The target is a DUF2993 family protein from Kribbella.

Target sequence: MAGYVAFAPGVKLGSGGTTRIDFTDGPSVSVNVLDPRPALTEAIGDTYDNCGHLAVPVSKCVLTITGGALKTVDVDTSAGRATVPAWSFTAKGLSRPIVALAVSAAVLKPLVDPAPLPGLAKLDPNLLTVGRLTRADDNTLTFNLHHGKCDPDLRAHVVELEDMVIIGGSHSPLQGGCVDVGLSTTATVTLTAPLGDRAIIRADTGARLTLHPHLK

Starting minibinder sequence: MNIISFLIGAAVYLFEREDPKSLDKLAEMLLKEVKKSGDKELFKDVMKMLRMFNKELRKKGLSMREEIFKQ

Co-folded model of the target and the binder:
């Protein structure tokens, strides 16, 4: 049994329009602001379908949107902090709103998770892809490293600079053939000084990593 | 070798960001690790890369410290 999302009868949230996104360390861009339904769909997609394990009627597995407002949230990007439009939805039975970015992934993805730098793969076949930043405690960073099943001597690395912290992973050269199976391993690095306001940058792409979107 | 791969990646990023202050610090770390490895051909290649970065930065009115290149 699957749950789904519905807008309550009579709910009218308006439309998105256009806006300008300003960055602390880069030029502003003009973007289309997603309408409420497209924005919500991009944010929660199929994640609400977990009602199948509950012995409840479908009517009790519906996320009913009862209202919403266009607001902004702060997002850390490779061009610095940006204030991005976001829909804040109210839903029946939830004590906290659902926040959905109102800018398409196609616009944000190059800023948050850019393509690997040109030529980097040729210079360093042993550099690992950095995955999700899962924890930042005091002066400890925890993140995922993506690697092949046979990749030897996995190592996590960190460089602490004045305005940023760069993290990454590596492996030793593979000594023979192996099946092409990808794995994810959790890695931790320790900072010698507190992170503070420094950006966290993945070395493999130059993308900025964050734990959470910020709601203003 | 493991850390050298990471440091090369970071250096490319800092060059693309046109951040010579951070690139100077990173380059010192990179060259130290390459010297420790004993790989003389890698040292030549890394130094050539850093000289190319500095040449491109100078076209934009920026530069790395000359001390980097006296090793």
């Amino acid at each position: 049994m699957a749950g789904y999302v519905a807008f309550a009868p009579g709910v009218k949230l308006g439309s998105g329009g256009t806006t300008r996104i300003d960055f602390t360390d880069g030029p502003s861009v003009s973007v289309n602001v997603l309408d409420p339904r497209p924005a919500l769909t991009e944010a929660i997609g199929d994640t609400y379908d977990n009602c199948g394990h509950l012995a409840v009627p479908v009517s009790k597995c519906v996320l009913t949107i009862t209202g919403g407002a266009l607001k902004t949230v702060d997002v850390d990007t490779s061009a610095g902090r940006a204030t991005v439009p976001a829909w804040s939805f109210t839903a029946k039975g939830l004590s906290r709103p659902i926040v959905a970015l109102a800018v398409s992934a196609a616009v944000l993805k190059p800023l948050v998770d850019p393509a690997p730098l040109p030529g980097l793969a040729k210079l360093d076949p042993n550099l690992l892809t950095v995955g999700r930043l899962t924890r930042a405690d005091d002066n400890t960073l925890t993140f995922n490293l993506h690697h092949g099943k046979c990749d030897p001597d996995l190592r996590a690395h960190v460089v602490e600079l004045e305005d940023m912290v760069i993290i990454g992973g590596s492996h030793s050269p593979l000594q023979g053939g192996c099946v092409d199976v990808g794995l994810s391993t959790t890695a931790t690095v320790t900072l010698t000084a507190p992170l503070g306001d420094r950006a966290i940058i993945r070395a493999d792409t130059g993308a900025r990593l964050t734990l959470h979107p910020h709601l203003k | 070798m493991n850390i050298i791969s990471f440091l090369i990646g970071a250096a490319v990023y800092l060059f693309e960001r046109e951040d010579p202050k951070s690139l100077d610090k990173l380059a010192e770390m990179l060259l130290k690790e390459v010297k420790k490895s004993g790989d003389k051909e890698l040292f030549k290649d890394v130094m050539k890369m850093l000289r190319m970065f500095n040449k491109e930065l100078r076209k934009k009115g920026l530069s790395m410290r000359e001390e980097i290149f006296k090793q």

All structures here are predicted, and every binding outcome is computed from them rather than measured.

The first variant carries Y13L. In the starting design, our initial reference, Y13 sits on binder helix 1 against the target's M164, I201 and G206. The mutation is predicted to be tolerated, with no real change in binding, and is not kept. Leucine retains I201 and G206 and exchanges M164 for I166, so this hydrophobic patch does not seem to need a ring.

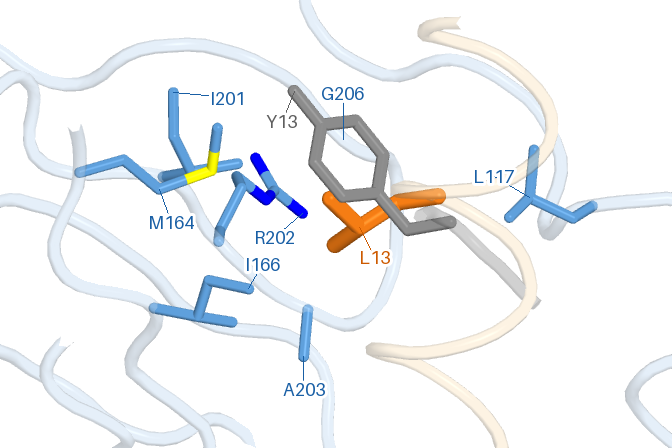
Y13L, with the old side chain in gray, the new one in orange and target residues, including M164, I166, I201 and G206, in blue. Each close-up shows one of several predicted models, with close polar atoms joined by dashes; only those that persist from model to model count as bonds in the text.

R17Y/S22Y/L26S spans two binder helices. R17 on helix 1 has no stable partner, while on helix 2, S22 grazes the target's L161 and L26 rests on its V159. This variant is expected to be a much weaker binder. It cannot be placed reliably on the target. Losing a hydrophobic side chain at position 26 may contribute, but the three effects cannot be separated.

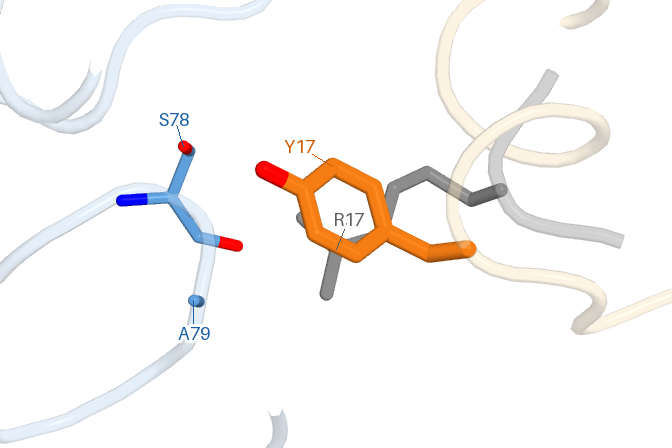
R17Y near target S78 and A79, with the variant overlaid on the reference pose.

F6Q replaces a helix 1 ring that lies across target H157, V158, V159, I166, I167, G168 and A203. The variant is predicted to bind more weakly, and its position on the target is uncertain. A flexible, polar amide is probably a poor substitute on this largely nonpolar surface.

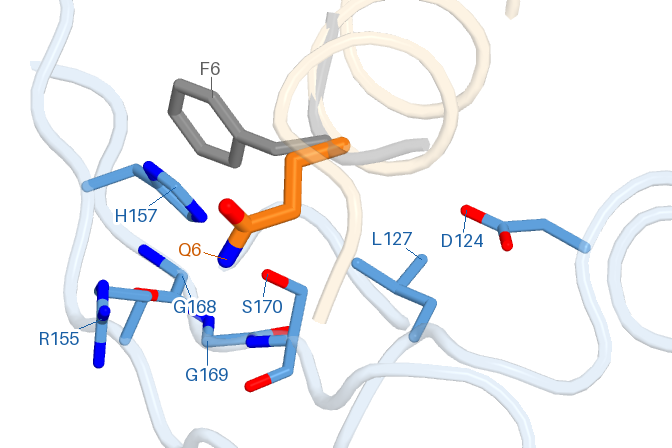
F6Q near target H157, G168 and G169, with the variant overlaid on the reference pose.

Y13W/K21Y/L26E alters three contacts: binder Y13 with the patch around target I201, binder K21 in a salt bridge with target E162, and binder L26 with target V159. The combination is predicted to be severely damaging. No dependable binding geometry emerges. A charge beside nonpolar V159 and extra bulk at position 13 are both plausible causes.

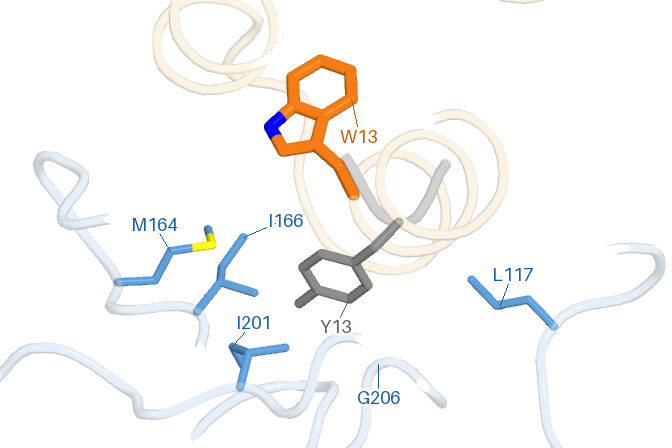
Y13W near target M164, I166 and I201, with the variant overlaid on the reference pose.

F6V puts a small, branched side chain in place of the ring that reaches from target H157 to A203. The result is expected to be a far weaker binder. With no trustworthy pose to inspect, we can only infer that valine covers too little surface in this sequence context.

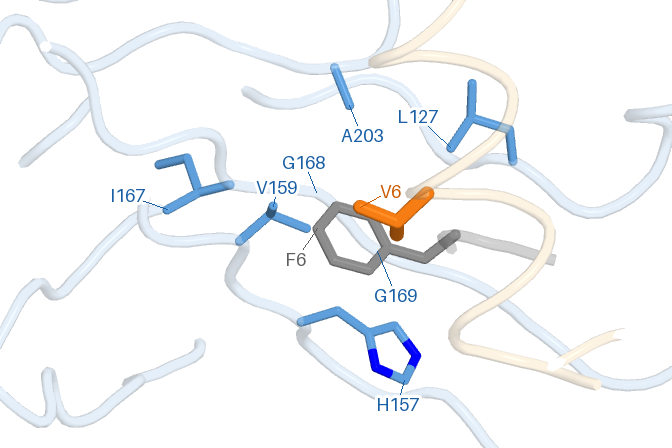
F6V among target H157, V159, G168 and A203.

M1N/F6V/Y13V combines that mutation with two others. Binder M1, in the terminal loop, has no lasting contact, whereas F6 covers the target's strands around H157 and Y13 meets its M164, I201 and G206. This variant is predicted to bind much more tightly and becomes the reference.

V6 now sits on target H157, G168 and G169, V13 meets A203 and G206, and N1 only brushes R155 and H157. Binder L7 gains contact with target V159 as binder L26 largely loses it. Since F6V alone is predicted to be damaging, its effect depends on its companions. Perhaps shrinking positions 6 and 13 together lets the helix settle against the target's glycines and alanine, although a role for N1 cannot be excluded.

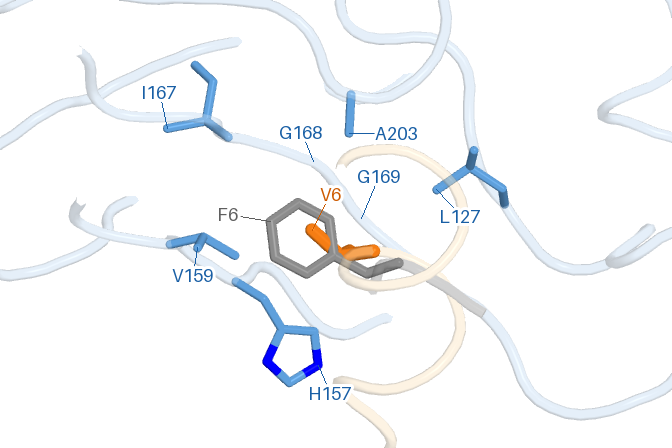
F6V within M1N/F6V/Y13V, beside target H157, G168 and G169.

S5Y/V6L/R17L lies wholly on helix 1. In the new reference, S5 hydrogen-bonds to target D124 and touches L127, V6 faces the target's glycine pair, and R17 leans on target I201. Together the mutations are predicted to be highly damaging, and the binder's placement becomes unclear. Larger residues at positions 5 and 6 may hold the helix off the surface, though the loss of arginine could also matter.

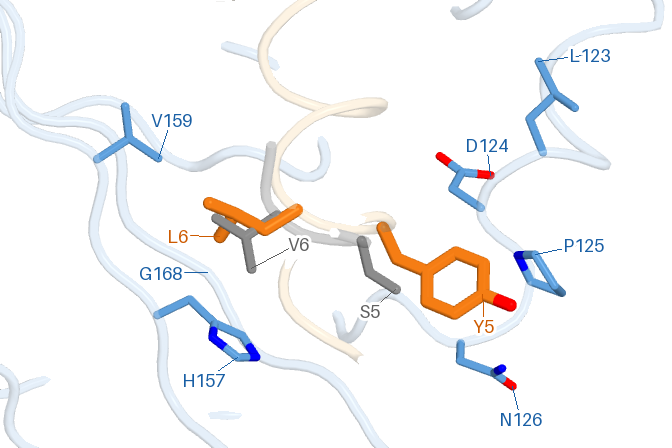
V6L and S5Y near target D124, N126, H157 and G168.

V13F returns a ring to the binder position that faces target A203 and G206. The variant is predicted to bind more weakly. F13 reaches target M164, I166, I201 and G206, and binder V6 and R17 also gain contacts, but binder L14 loses target L161 and I166. The ring seems to gain its packing at a neighbor's expense, so additional contacts at the mutated site can mislead.

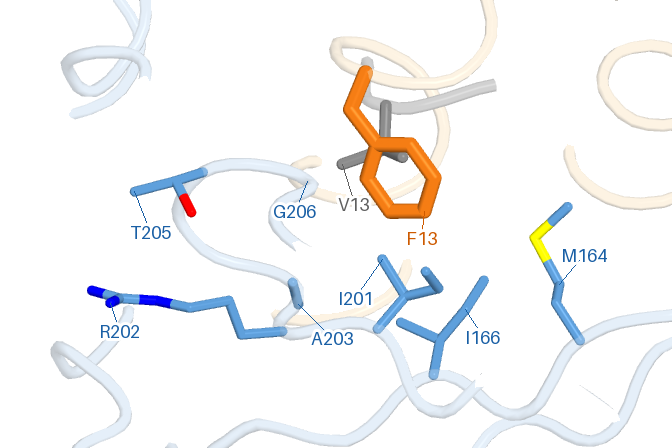
V13F among target M164, I166, I201 and G206.

L26V shortens a helix 2 residue that now only skims target V159. The mutation is predicted to be advantageous and is carried forward in the reference, alongside M1N/F6V/Y13V. V26 lies against target L161, which suggests that a compact hydrophobic side chain suits the way helix 2 meets this loop.

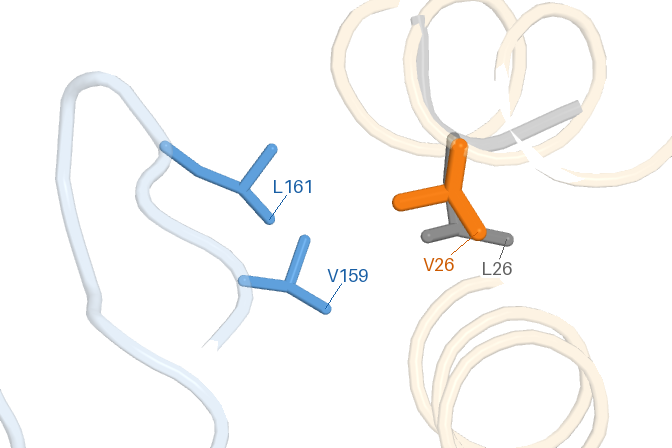
L26V beside target V159 and L161, with the earlier binder overlaid on the new pose.

In N1S/I3Q/A10W, the residues replaced are N1, lightly touching target R155 and H157, I3, resting on H157, and A10, facing target I166. We expect a much weaker binder from this set. No reliable complex is modelled. Tryptophan probably cannot fit where alanine does, though the other mutations may share the responsibility.

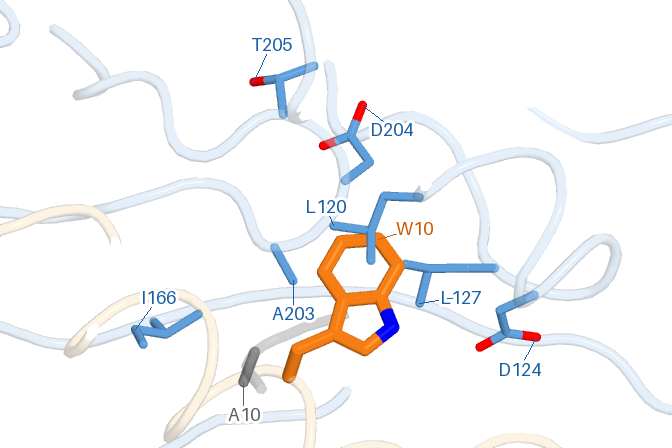
A10W among target L120, L127, I166 and A203.

S5P/V13L/F15Y changes the serine bonded to target D124, the valine against target A203 and G206, and a helix 1 phenylalanine with no regular partner. The set is predicted to be tolerated, leaving binding about level, and the reference stays. P5 gives up the hydrogen bond but touches target N126, L127 and S170, L13 adds I166 and I201, and Y15 remains off the interface. Proline is often accepted in a helix's first turn, and the new packing may offset the lost bond.

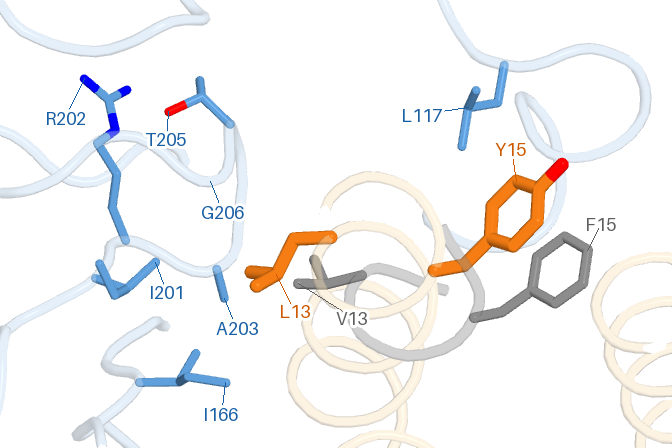
V13L and F15Y, shown with target L117, I166, I201 and A203.

A10Y enlarges only the helix 1 alanine whose methyl group meets target I166. This variant is predicted to bind far more weakly. The binder shifts, Y10 finds no stable partner, and binder N2, S5 and V6 lose their respective contacts with target S170, L127 and G169. Position 10 apparently lies too close to the target to hold a ring.

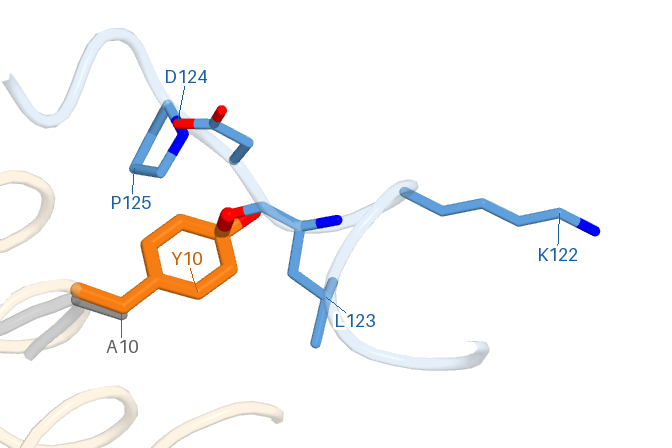
A10Y near target K122, L123, D124 and P125, with the earlier binder overlaid on the new pose.

L7W/F15E/G61H involves one interface residue, binder L7 against target V159; neither F15 nor the loop residue G61 makes a consistent contact. The prediction is for a much weaker binder. W7 still meets V159, and E15 and H61 stay unengaged, while binder V12 loses target L120 and binder K25 loses target L161. The contacts do not reveal which mutation is responsible.

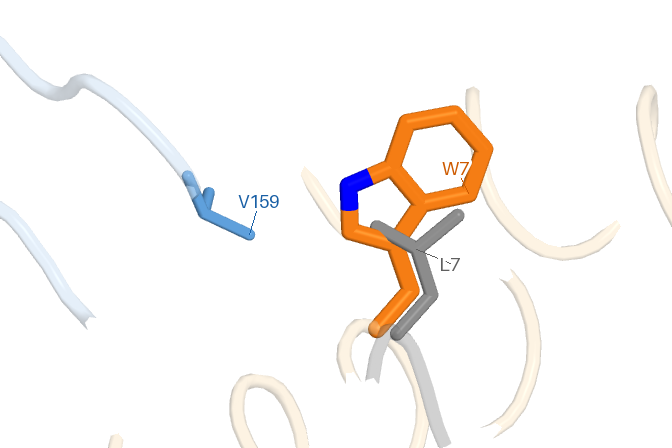
L7W beside target V159.

N1M/S5A/V13Y restores two starting residues and removes a hydroxyl. Beforehand, N1 grazes target R155 and H157, S5 bonds to D124, and V13 sits on A203 and G206. These mutations are predicted to be strongly damaging. A5 keeps only target L127, M1 is unengaged, and Y13 again meets M164, I201 and G206. The binder moves, breaking the backbone hydrogen bond from its N2 to target S170. As with F6V alone, V6 is paired with M1 and Y13, which supports the idea that these positions are coupled.

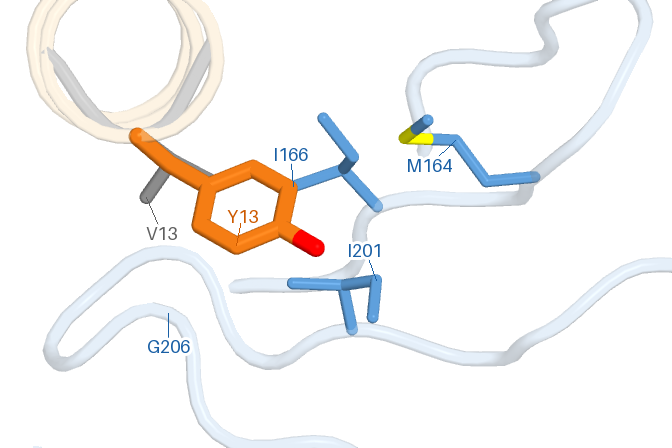
V13Y among target M164, I166, I201 and G206, with the earlier binder overlaid on the new pose.

L14F/D19N/V26M acts around the target's L161 loop. Binder L14 contacts L161, M164 and I166, the loop residue D19 just reaches M164, and V26 touches L161. The variant is predicted to bind much more weakly. F14 keeps M164 and I166 but loses L161, M26 retains L161, and N19 has no steady partner. The salt bridge from binder K21 to target E162 also disappears. Added bulk may disturb the fit of the two helices around this loop.

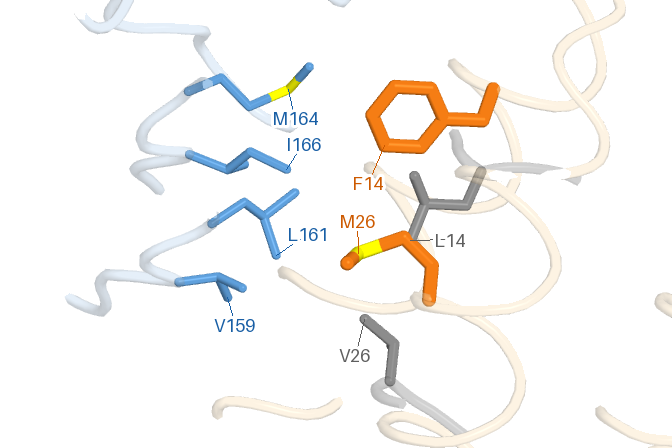
L14F and V26M with target V159, L161, M164 and I166.

K21N removes the helix 2 charge that pairs with target E162. Binding is predicted to be essentially unchanged, and the reference keeps lysine. N21 makes no lasting contact, and binder K25 slips off target L161. The salt bridge seems dispensable, perhaps because water competes well for both charges.

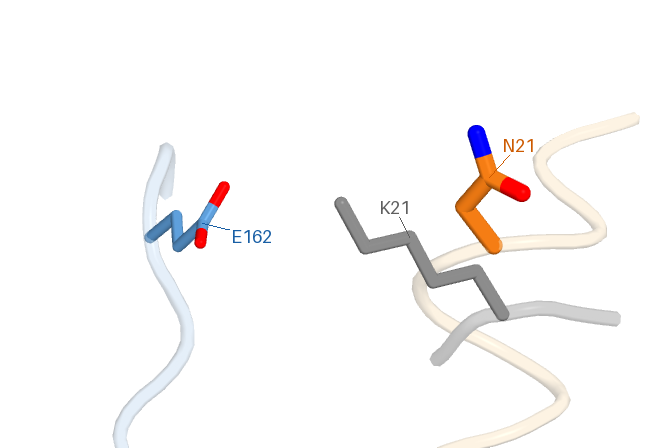
K21N beside target E162.

V6G removes the side chain lying on target H157, G168 and G169. A far weaker binder is expected. G6 makes only glancing contact with H157 and V159, the pose changes, and binder N2, I3 and S5 lose target S170, H157 and L127, respectively. Binder D19 also ends up near the like-charged target D163. Glycine probably both leaves a gap and loosens the start of the helix.

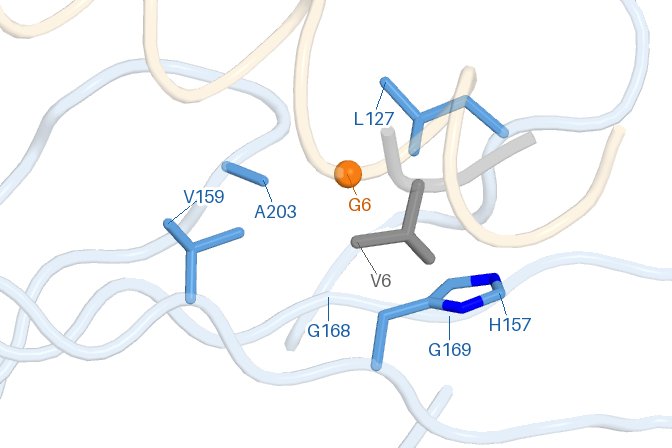
V6G among target H157, V159, G168 and G169.

N2H/E16I/R17L changes the loop residue with a backbone hydrogen bond to target S170, plus two helix 1 residues, E16 on target L117 and R17 on target I201. The combination is predicted to be very damaging. H2 keeps the backbone bond and adds hydrogen bonds to target D153, S170 and S172, and I16 still meets L117. However, L17 loses I201, and binder S5 and V12 lose target L127 and L120. New polar contacts may not repay lost packing along the helix, although no single mutation is isolated.

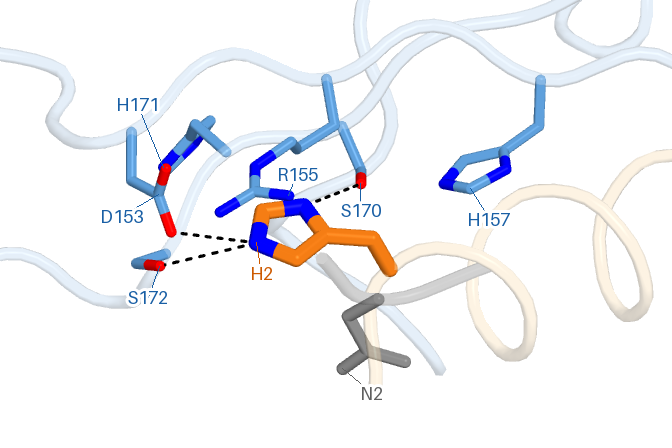
N2H among target D153, R155, S170 and S172.

The best design overall is M1N/F6V/Y13V/L26V, which has a confidently modelled interface and is predicted to bind much more tightly than the start.

Final sequence: NNIISVLIGAAVVLFEREDPKSLDKVAEMLLKEVKKSGDKELFKDVMKMLRMFNKELRKKGLSMREEIFKQ

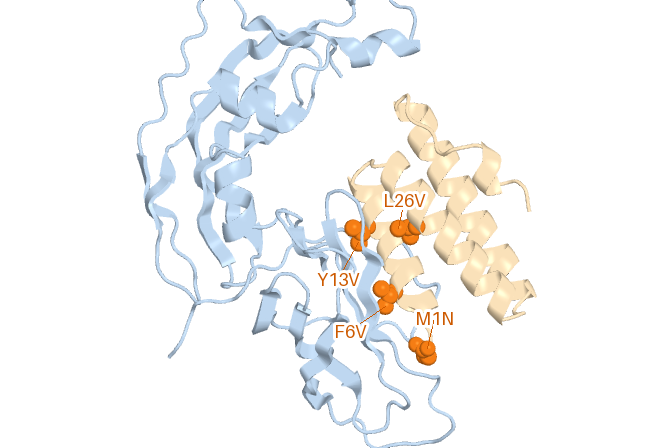
The final complex, with the target in pale blue, the binder in pale orange and side chains that differ from the start as orange spheres.

For this target, the predictions favor a closely fitting helix 1 with compact, nonpolar side chains at its center: V6 on target H157, G168 and G169, A10 on I166, and V13 on A203 and G206. Positions 6 and 13 are best chosen together, since valine at 6 is favored alongside N1 and V13 but not alongside M1 and Y13. Leucine also appears acceptable at 13.

Around this core, the favored design sets binder L7 and M29 against target V159, L14 against L161, M164 and I166, and V26 against L161. Binder I8, V12 and E16 cover the target's loop leucines L123, L120 and L117. The backbone bond from binder N2 to target S170 looks worth preserving, while the K21 salt bridge appears optional.

The predictions argue against glycine or glutamine at position 6, a ring at 10, and a ring at 13 when 6 is valine. Replacing R17, enlarging L7 or L14, and making position 26 polar also look risky, though that evidence comes only from combined mutations.